# A nanobody against glycine cleavage system protein H

A loop tryptophan marked one edge of this site on glycine cleavage system protein H from Enterococcus. Nearby lay hydrophobic strand residues, several charged side chains and the N-terminus. The structures and outcomes that follow came from modelling, so they are plausible but have never been measured.

The target: MKKIVFKETEHFWILFNGKEYVVGLTKLSQQALKTATHLELPKELQAFQQGEPLIECNFNQTVSKFVSPLTGVISSINEKINQDMQVLHTEDELDAWVLAFKDVEQDEFIAL

The starting nanobody: EVQLVESGGGLVQAGGSLRLSCVASGIISRFKVAAWYRQPPGNERDWVATIMGDLTFYADSVKGRFTVSRDNAKNTLYLQMNSLEPEDTATYYCWDFYRDIWGQGTLVTVSS

Here is the predicted structure of the unmutated complex.
Amino acid sequence: MKKIVFKETEHFWILFNGKEYVVGLTKLSQQALKTATHLELPKELQAFQQGEPLIECNFNQTVSKFVSPLTGVISSINEKINQDMQVLHTEDELDAWVLAFKDVEQDEFIAL
Amino acid sequence: EVQLVESGGGLVQAGGSLRLSCVASGIISRFKVAAWYRQPPGNERDWVATIMGDLTFYADSVKGRFTVSRDNAKNTLYLQMNSLEPEDTATYYCWDFYRDIWGQGTLVTVSS
């Protein structure tokens, strides 16, 4: 049975929805992005290994990066982020989704 | 205490349509992350569809034929099933992520 599973790291929450692994920002990450001016998101079908730079966060004078919580392939992106960064600042952190993965290394997700 | 109650199952001929409903009884804020599963006779419970905020996800076997939706004012999750096939015969269950609870199921039988 493919069960829906939720896990949370320091910077990301990850929800396996039966097919894909949806990734979003924890409240901690939302707080860290209060002054961010832009996020550079990966593209669909781009592959990542756990620990690789995934999202570039631009601030007025600095650039920071969130690293990938998973090894996998990008299956979707929240395109609304490109139009309005405020979509990432949410009361319910599950509303702050950023991207989804497919073809994930399951042992890495289980170990989180 | 919250309970989920599915309804709308029944006997339908192949090619037909059914709409399943899942109503939360008791106090529940709303279906934010929820899913439909099905259990064919003599088989394991399989994932069918997930709704998460504005996102919907579908098992390949039902994509294009089934639509999951919700009405938060009625605290109800829906599954619209079109172009039904005999292989869709199963007991259908709804599942609520926040409470991690299941309904009792509603039987769908699709005849040739």

Numbering ran sequentially along each chain, without an antibody scheme. Each trial edited the nanobody and was compared with the reference, the best design up to then.

## The CDR loops and the target's strands

We began with Thr50→Ser in CDR2 and Phe97→Thr in CDR3, which reduced predicted binding. Thr50 had touched target Ile4 and Asn17, and Phe97 target Phe6. Smaller side chains may have left gaps, but the model placed the variant unreliably.

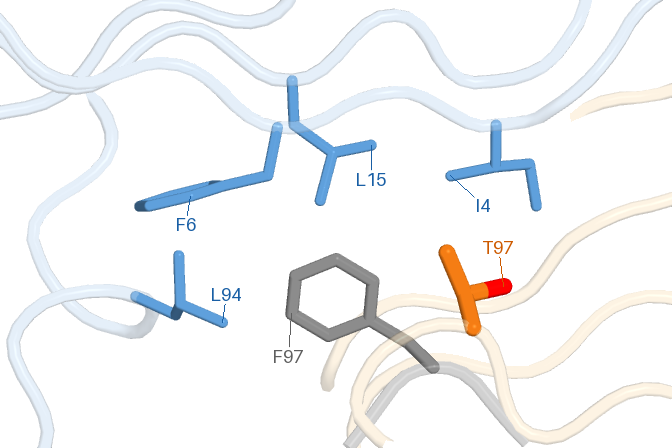
Phe97→Thr overlaid on the earlier pose near target Phe6 and Leu15, with the old side chain gray, the new orange and the target blue. These views use one predicted model apiece and draw its polar contacts as dashes; only those that persist from model to model count as bonds in the text.

Val33→Leu in CDR1, Gly53→Ser in CDR2 and Tyr98→Arg in CDR3 improved predicted binding and became the reference. Leucine kept target Leu15 and reached Leu94, while serine added a hydrogen bond to target Asp95. Arginine formed a salt bridge with target Asp92, which tyrosine had only grazed. Any of these could have helped.

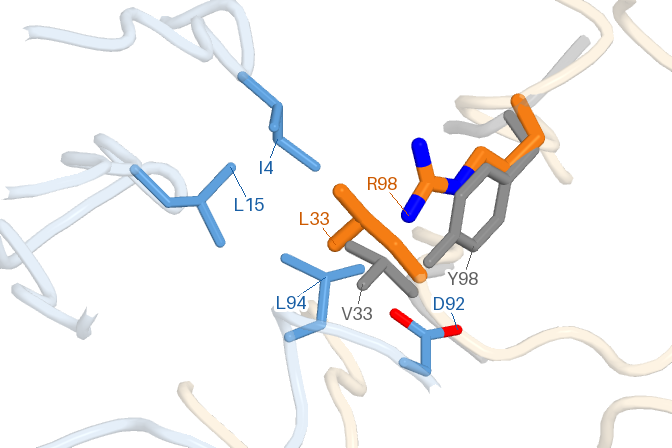
Val33→Leu and Tyr98→Arg with target Leu15, Asp92 and Leu94.

Lys32→Tyr in CDR1 with Phe57→Lys in CDR2 underperformed in silico. Tyrosine gave up the salt bridge to target Asp95. Lys57 bonded to target Glu20 and Ser76 but lost the ring's contact with Val22, so the new polar bonds apparently did not cover the losses.

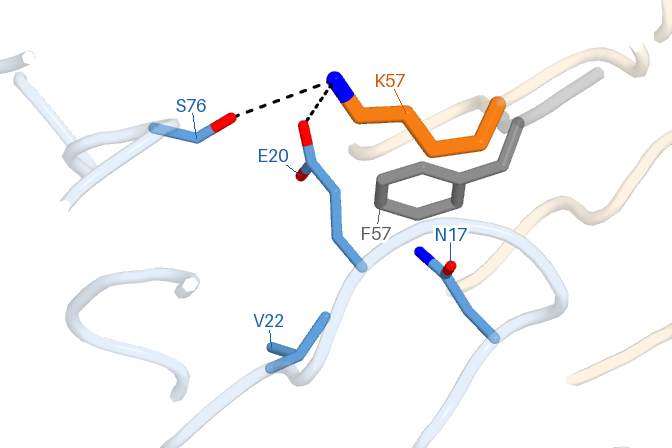
Phe57→Lys with target Glu20, Val22 and Ser76.

Thr50→Tyr, combined with Trp95→Tyr and Arg98→Met in CDR3, was computed to be unfavorable. No dependable pose emerged. Methionine could not keep the salt bridge to target Asp92, and both other edits altered residues touching target Ile4, where Tyr50 may have been too bulky.

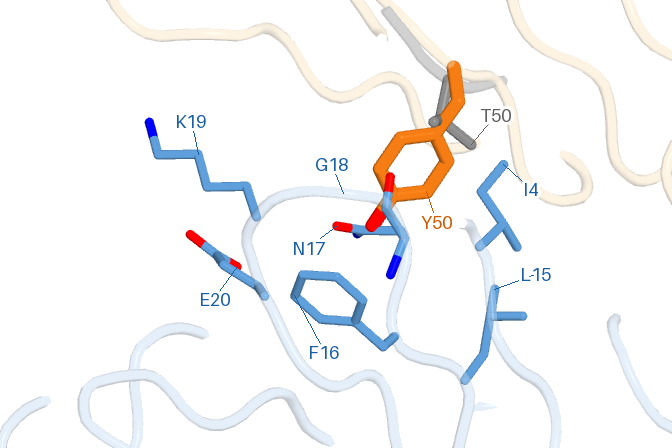
Thr50→Tyr overlaid on the earlier pose near target Ile4 and Asn17.

## CDR2 and its neighbors

Asp54→Glu and Phe57→Leu gave a much poorer predicted binder, with an uncertain placement. Asp54 had bonded to target Lys80 and Trp97, and Phe57 had covered target Asn17, Glu20 and Val22. Glutamate preserved the charge, so the missing ring was the likelier cause.

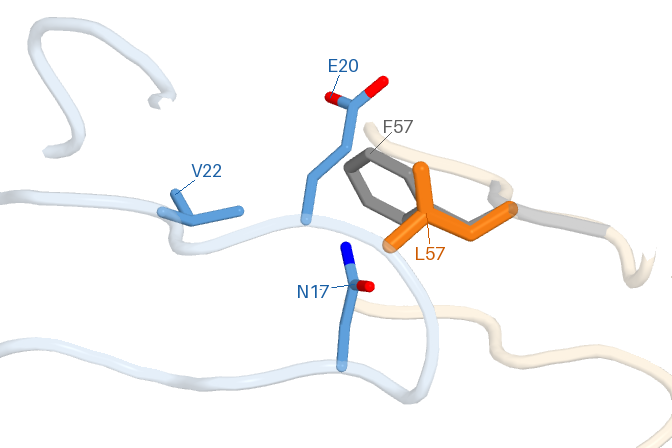
Phe57→Leu overlaid on the earlier pose near target Asn17, Glu20 and Val22.

Predicted binding was reduced by Leu55→Phe, Phe57→Asn and Phe97→Tyr. Phe55 added target Val22 to its contact with Trp97, and Tyr97 stayed on target Phe6. Asn57, however, left target Glu20 and Val22, again suggesting a need for a broad side chain. The nanobody's Lys32 also switched its salt bridge from target Asp95 to Asp92.

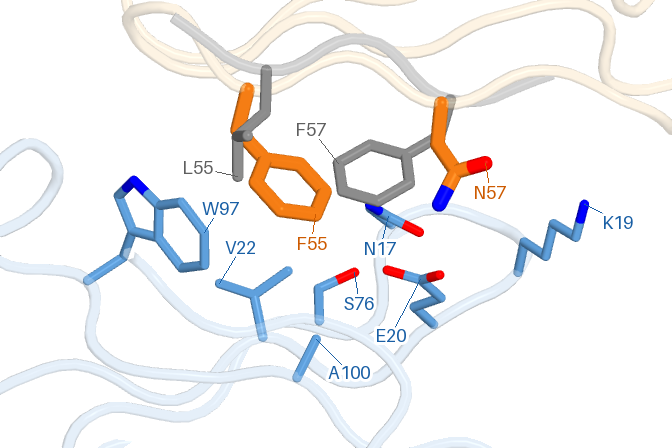
Leu55→Phe and Phe57→Asn with target Asn17, Val22 and Trp97.

Leu33→Ser with Ser53→Asp was predicted to be very harmful, and the model found no convincing pose. Serine likely covered target Leu15 and Leu94 poorly, while aspartate may have repelled target Asp95, the former hydrogen-bond partner of Ser53.

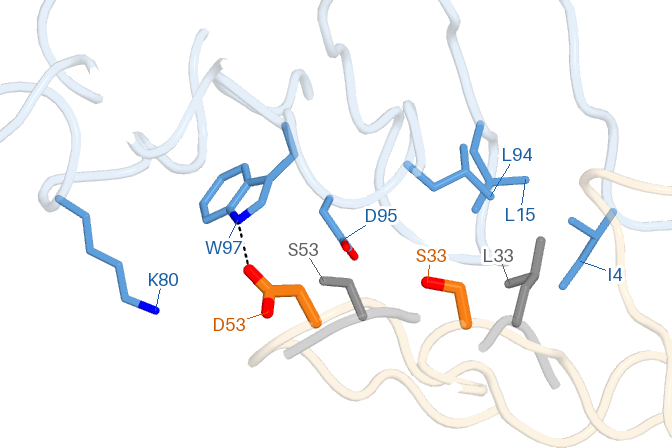
Ser53→Asp and Leu33→Ser with target Leu15, Leu94 and Asp95.

Ser53→Gly and Phe97→Met underperformed badly in silico, also without a trustworthy pose. The edits removed the hydroxyl bonded to target Asp95 and the ring resting on target Phe6. Either loss might have mattered.

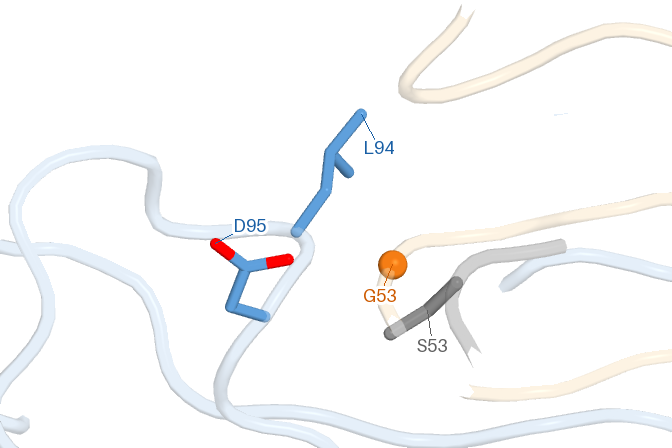
Ser53→Gly with target Leu94 and Asp95.

Arg30→Asp in CDR1 with Phe57→Trp greatly improved predicted binding, giving a new reference. Tryptophan retained target Asn17 and Val22 and hydrogen-bonded to Glu20, offering both a broad face and a donor. Arg30 had lacked a stable partner, and Asp30 sat near the like-charged target Asp92, so tryptophan seemed the likelier contributor.

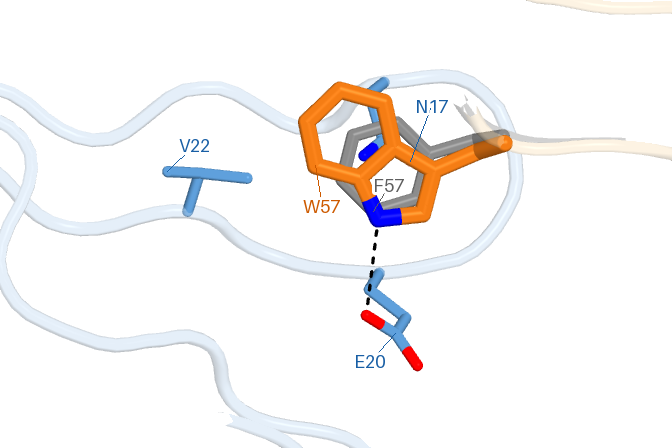
Phe57→Trp with target Asn17, Glu20 and Val22.

Thr50→Gly and Phe97→Ile were computed to be favorable and were carried forward. Glycine gave up threonine's contacts, and isoleucine moved from target Phe6 to Ile4. The nanobody's Leu33 now reached target Phe6 and its framework Trp47 reached target Ile4, although Trp57 lost its bond to target Glu20. Removing bulk perhaps let the neighbors settle closer.

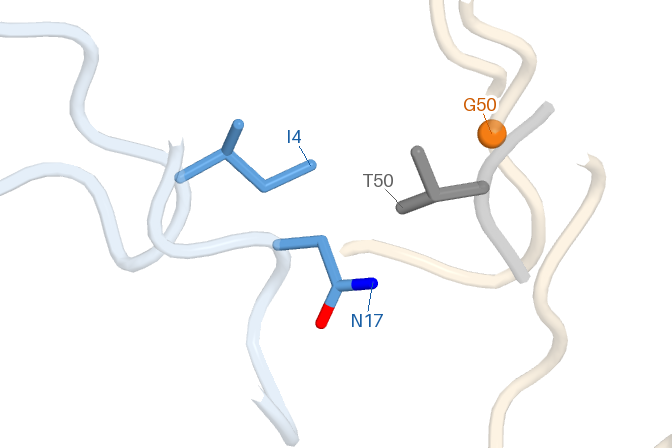
Thr50→Gly with target Ile4 and Asn17.

Met52→Leu and Asp54→Glu in CDR2 outperformed the reference in silico and replaced it. Leucine kept target Trp13, Leu15 and Leu94 and traded Trp97 for Val22, perhaps fitting this hydrophobic patch better. Glutamate preserved the bonds to target Lys80 and Trp97, further implicating Phe57→Leu in the earlier trial with Glu54.

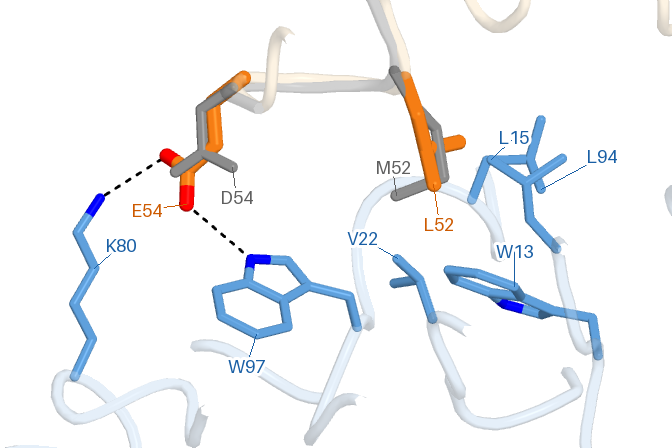
Met52→Leu and Asp54→Glu with target Trp13, Val22, Lys80 and Trp97.

With Glu54→Ser and Leu55→Val, predicted binding was sharply reduced. Neither shorter side chain held on to the target. The salt bridge to target Lys80 disappeared, along with the hydrogen bond and packing at Trp97, suggesting that this edge required reach.

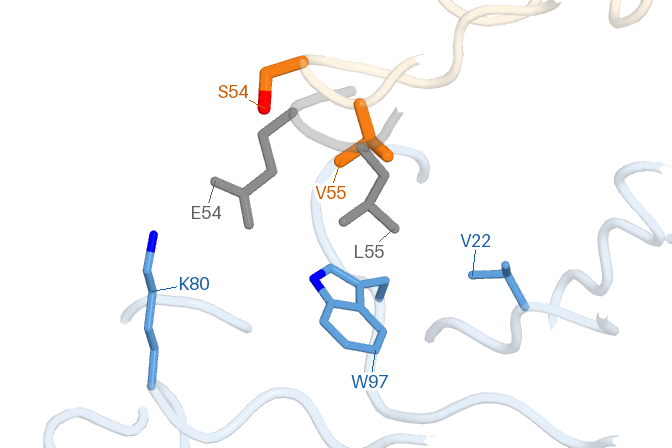
Glu54→Ser and Leu55→Val with target Lys80 and Trp97.

Asp30→Asn and Trp57→Tyr made a far poorer predicted binder. Asparagine replaced a likely repulsion with a hydrogen bond to target Asp92. But tryptophan had by now spanned target Ile4, Leu15 and Asn17, bonding to the Asn17 backbone, whereas tyrosine merely touched Asn17. That shrinkage probably dominated, together with Glu54 losing its salt bridge to target Lys80.

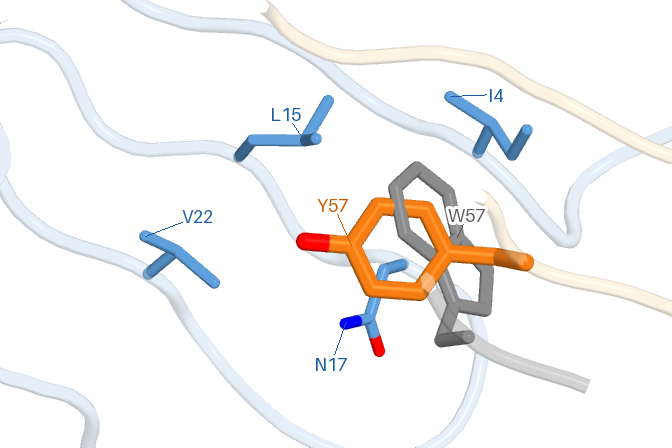
Trp57→Tyr with target Ile4, Leu15 and Asn17.

## Around target Ile4, Phe6 and Leu15

Leu33→Ala with Ile97→His was computed to be strongly unfavorable. Alanine lost target Phe6 and only brushed Leu15. Histidine reached target Phe6, but the nanobody's Tyr37, Trp47 and Trp57 all left target Ile4, which suggested a loosened hydrophobic center.

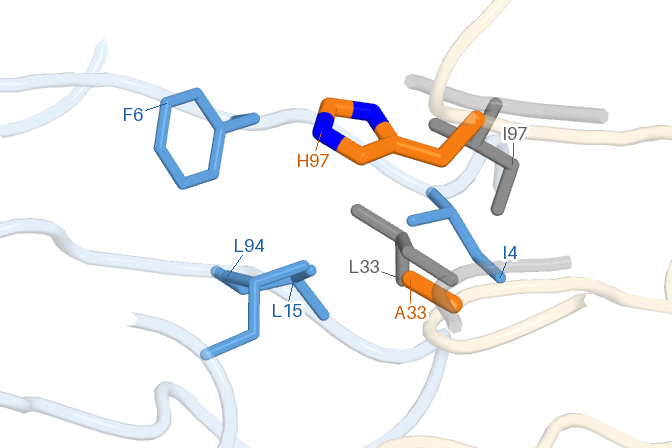
Leu33→Ala and Ile97→His with target Ile4, Phe6 and Leu15.

Leu33→Val, Leu52→Gly and Trp57→Tyr greatly reduced predicted binding. The pose was too uncertain to interpret, but each edit shrank a side chain touching target Leu15, probably stripping away much of the packing.

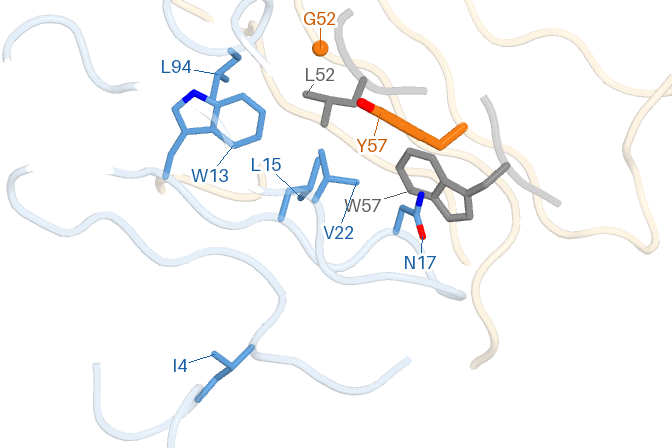
Trp57→Tyr and Leu52→Gly with target Trp13, Leu15 and Val22.

Leu33→Val with Trp95→Glu fell far behind in silico. Valine kept target Leu15 and touched Leu94 but missed Phe6. Glutamate formed a salt bridge with target Lys3, where tryptophan had only skimmed Ile4, yet framework Tyr37 lost its packing on target Ile4. The new charge pair seemed a poor trade for hydrophobic contact.

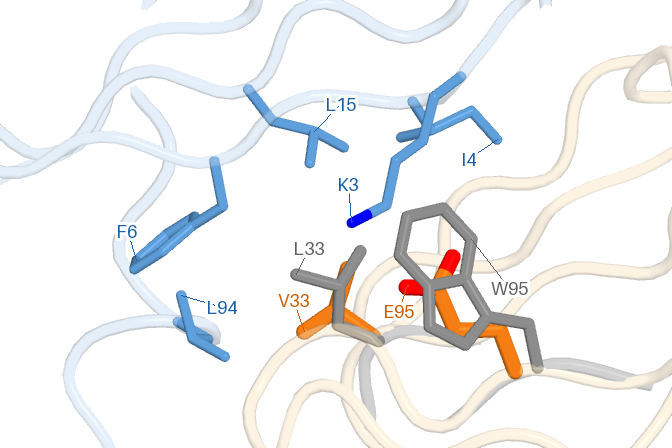
Leu33→Val and Trp95→Glu with target Lys3, Ile4 and Phe6.

Ile28→Phe in CDR1 with Gly50→Thr was predicted to be very harmful. Position 28 had no lasting target contact in either form. Threonine regained target Ile4, while Trp57 left target Ile4, Leu15 and the Asn17 backbone for Glu20. Glycine had probably been making room for the tryptophan.

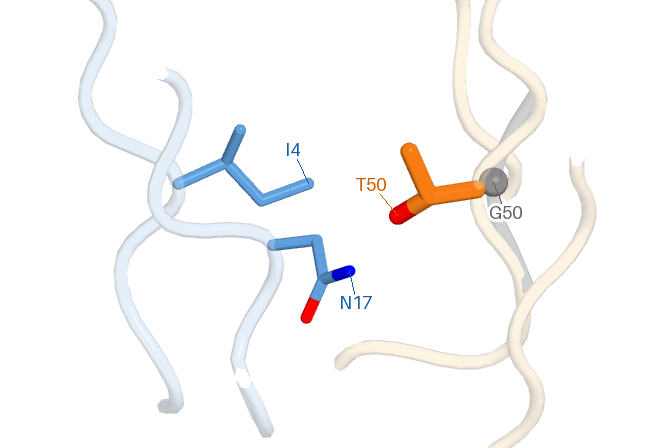
Gly50→Thr with target Ile4 and Asn17.

## The whole interface

The best design was the reference established by Met52→Leu and Asp54→Glu. It also carried Arg30→Asp, Val33→Leu, Thr50→Gly, Gly53→Ser, Phe57→Trp, Phe97→Ile and Tyr98→Arg. It was a far better predicted binder than the start, with a confidently modelled interface.

Its sequence: EVQLVESGGGLVQAGGSLRLSCVASGIISDFKLAAWYRQPPGNERDWVAGILSELTWYADSVKGRFTVSRDNAKNTLYLQMNSLEPEDTATYYCWDIRRDIWGQGTLVTVSS

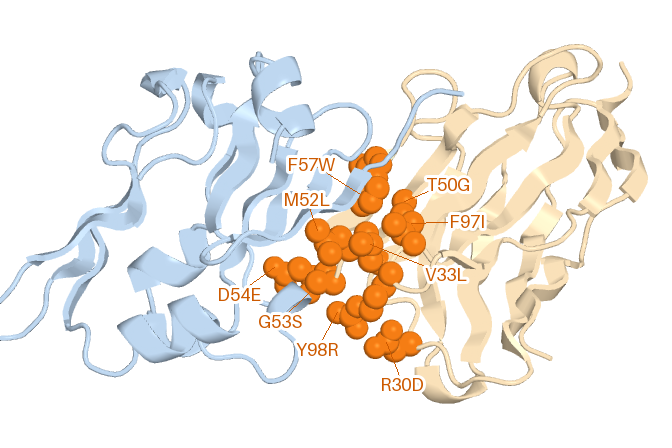
The final complex, with the target pale blue, the nanobody pale orange and the changed side chains as orange spheres.

No edit was tested alone, so each preference remained an inference. At the center, the predictions favored substantial hydrophobic side chains around target Leu15: the nanobody's Leu33 toward Phe6, Leu52 toward Trp13, Val22 and Leu94, and Trp57 toward Ile4 and Asn17, with Gly50 leaving room. Framework Tyr37 and Trp47 added cover for target Ile4.

At the rim, they favored complementary chemistry: a positive Lys32 and a hydrogen-bonding Ser53 for target Asp95, a positive Arg98 for target Asp92, an acid at 54 for target Lys80, and Leu55 against target Trp97. They argued against shrinking nanobody positions 33, 52 or 57, refilling position 50, placing an acid at 53, or giving up central packing for a new salt bridge.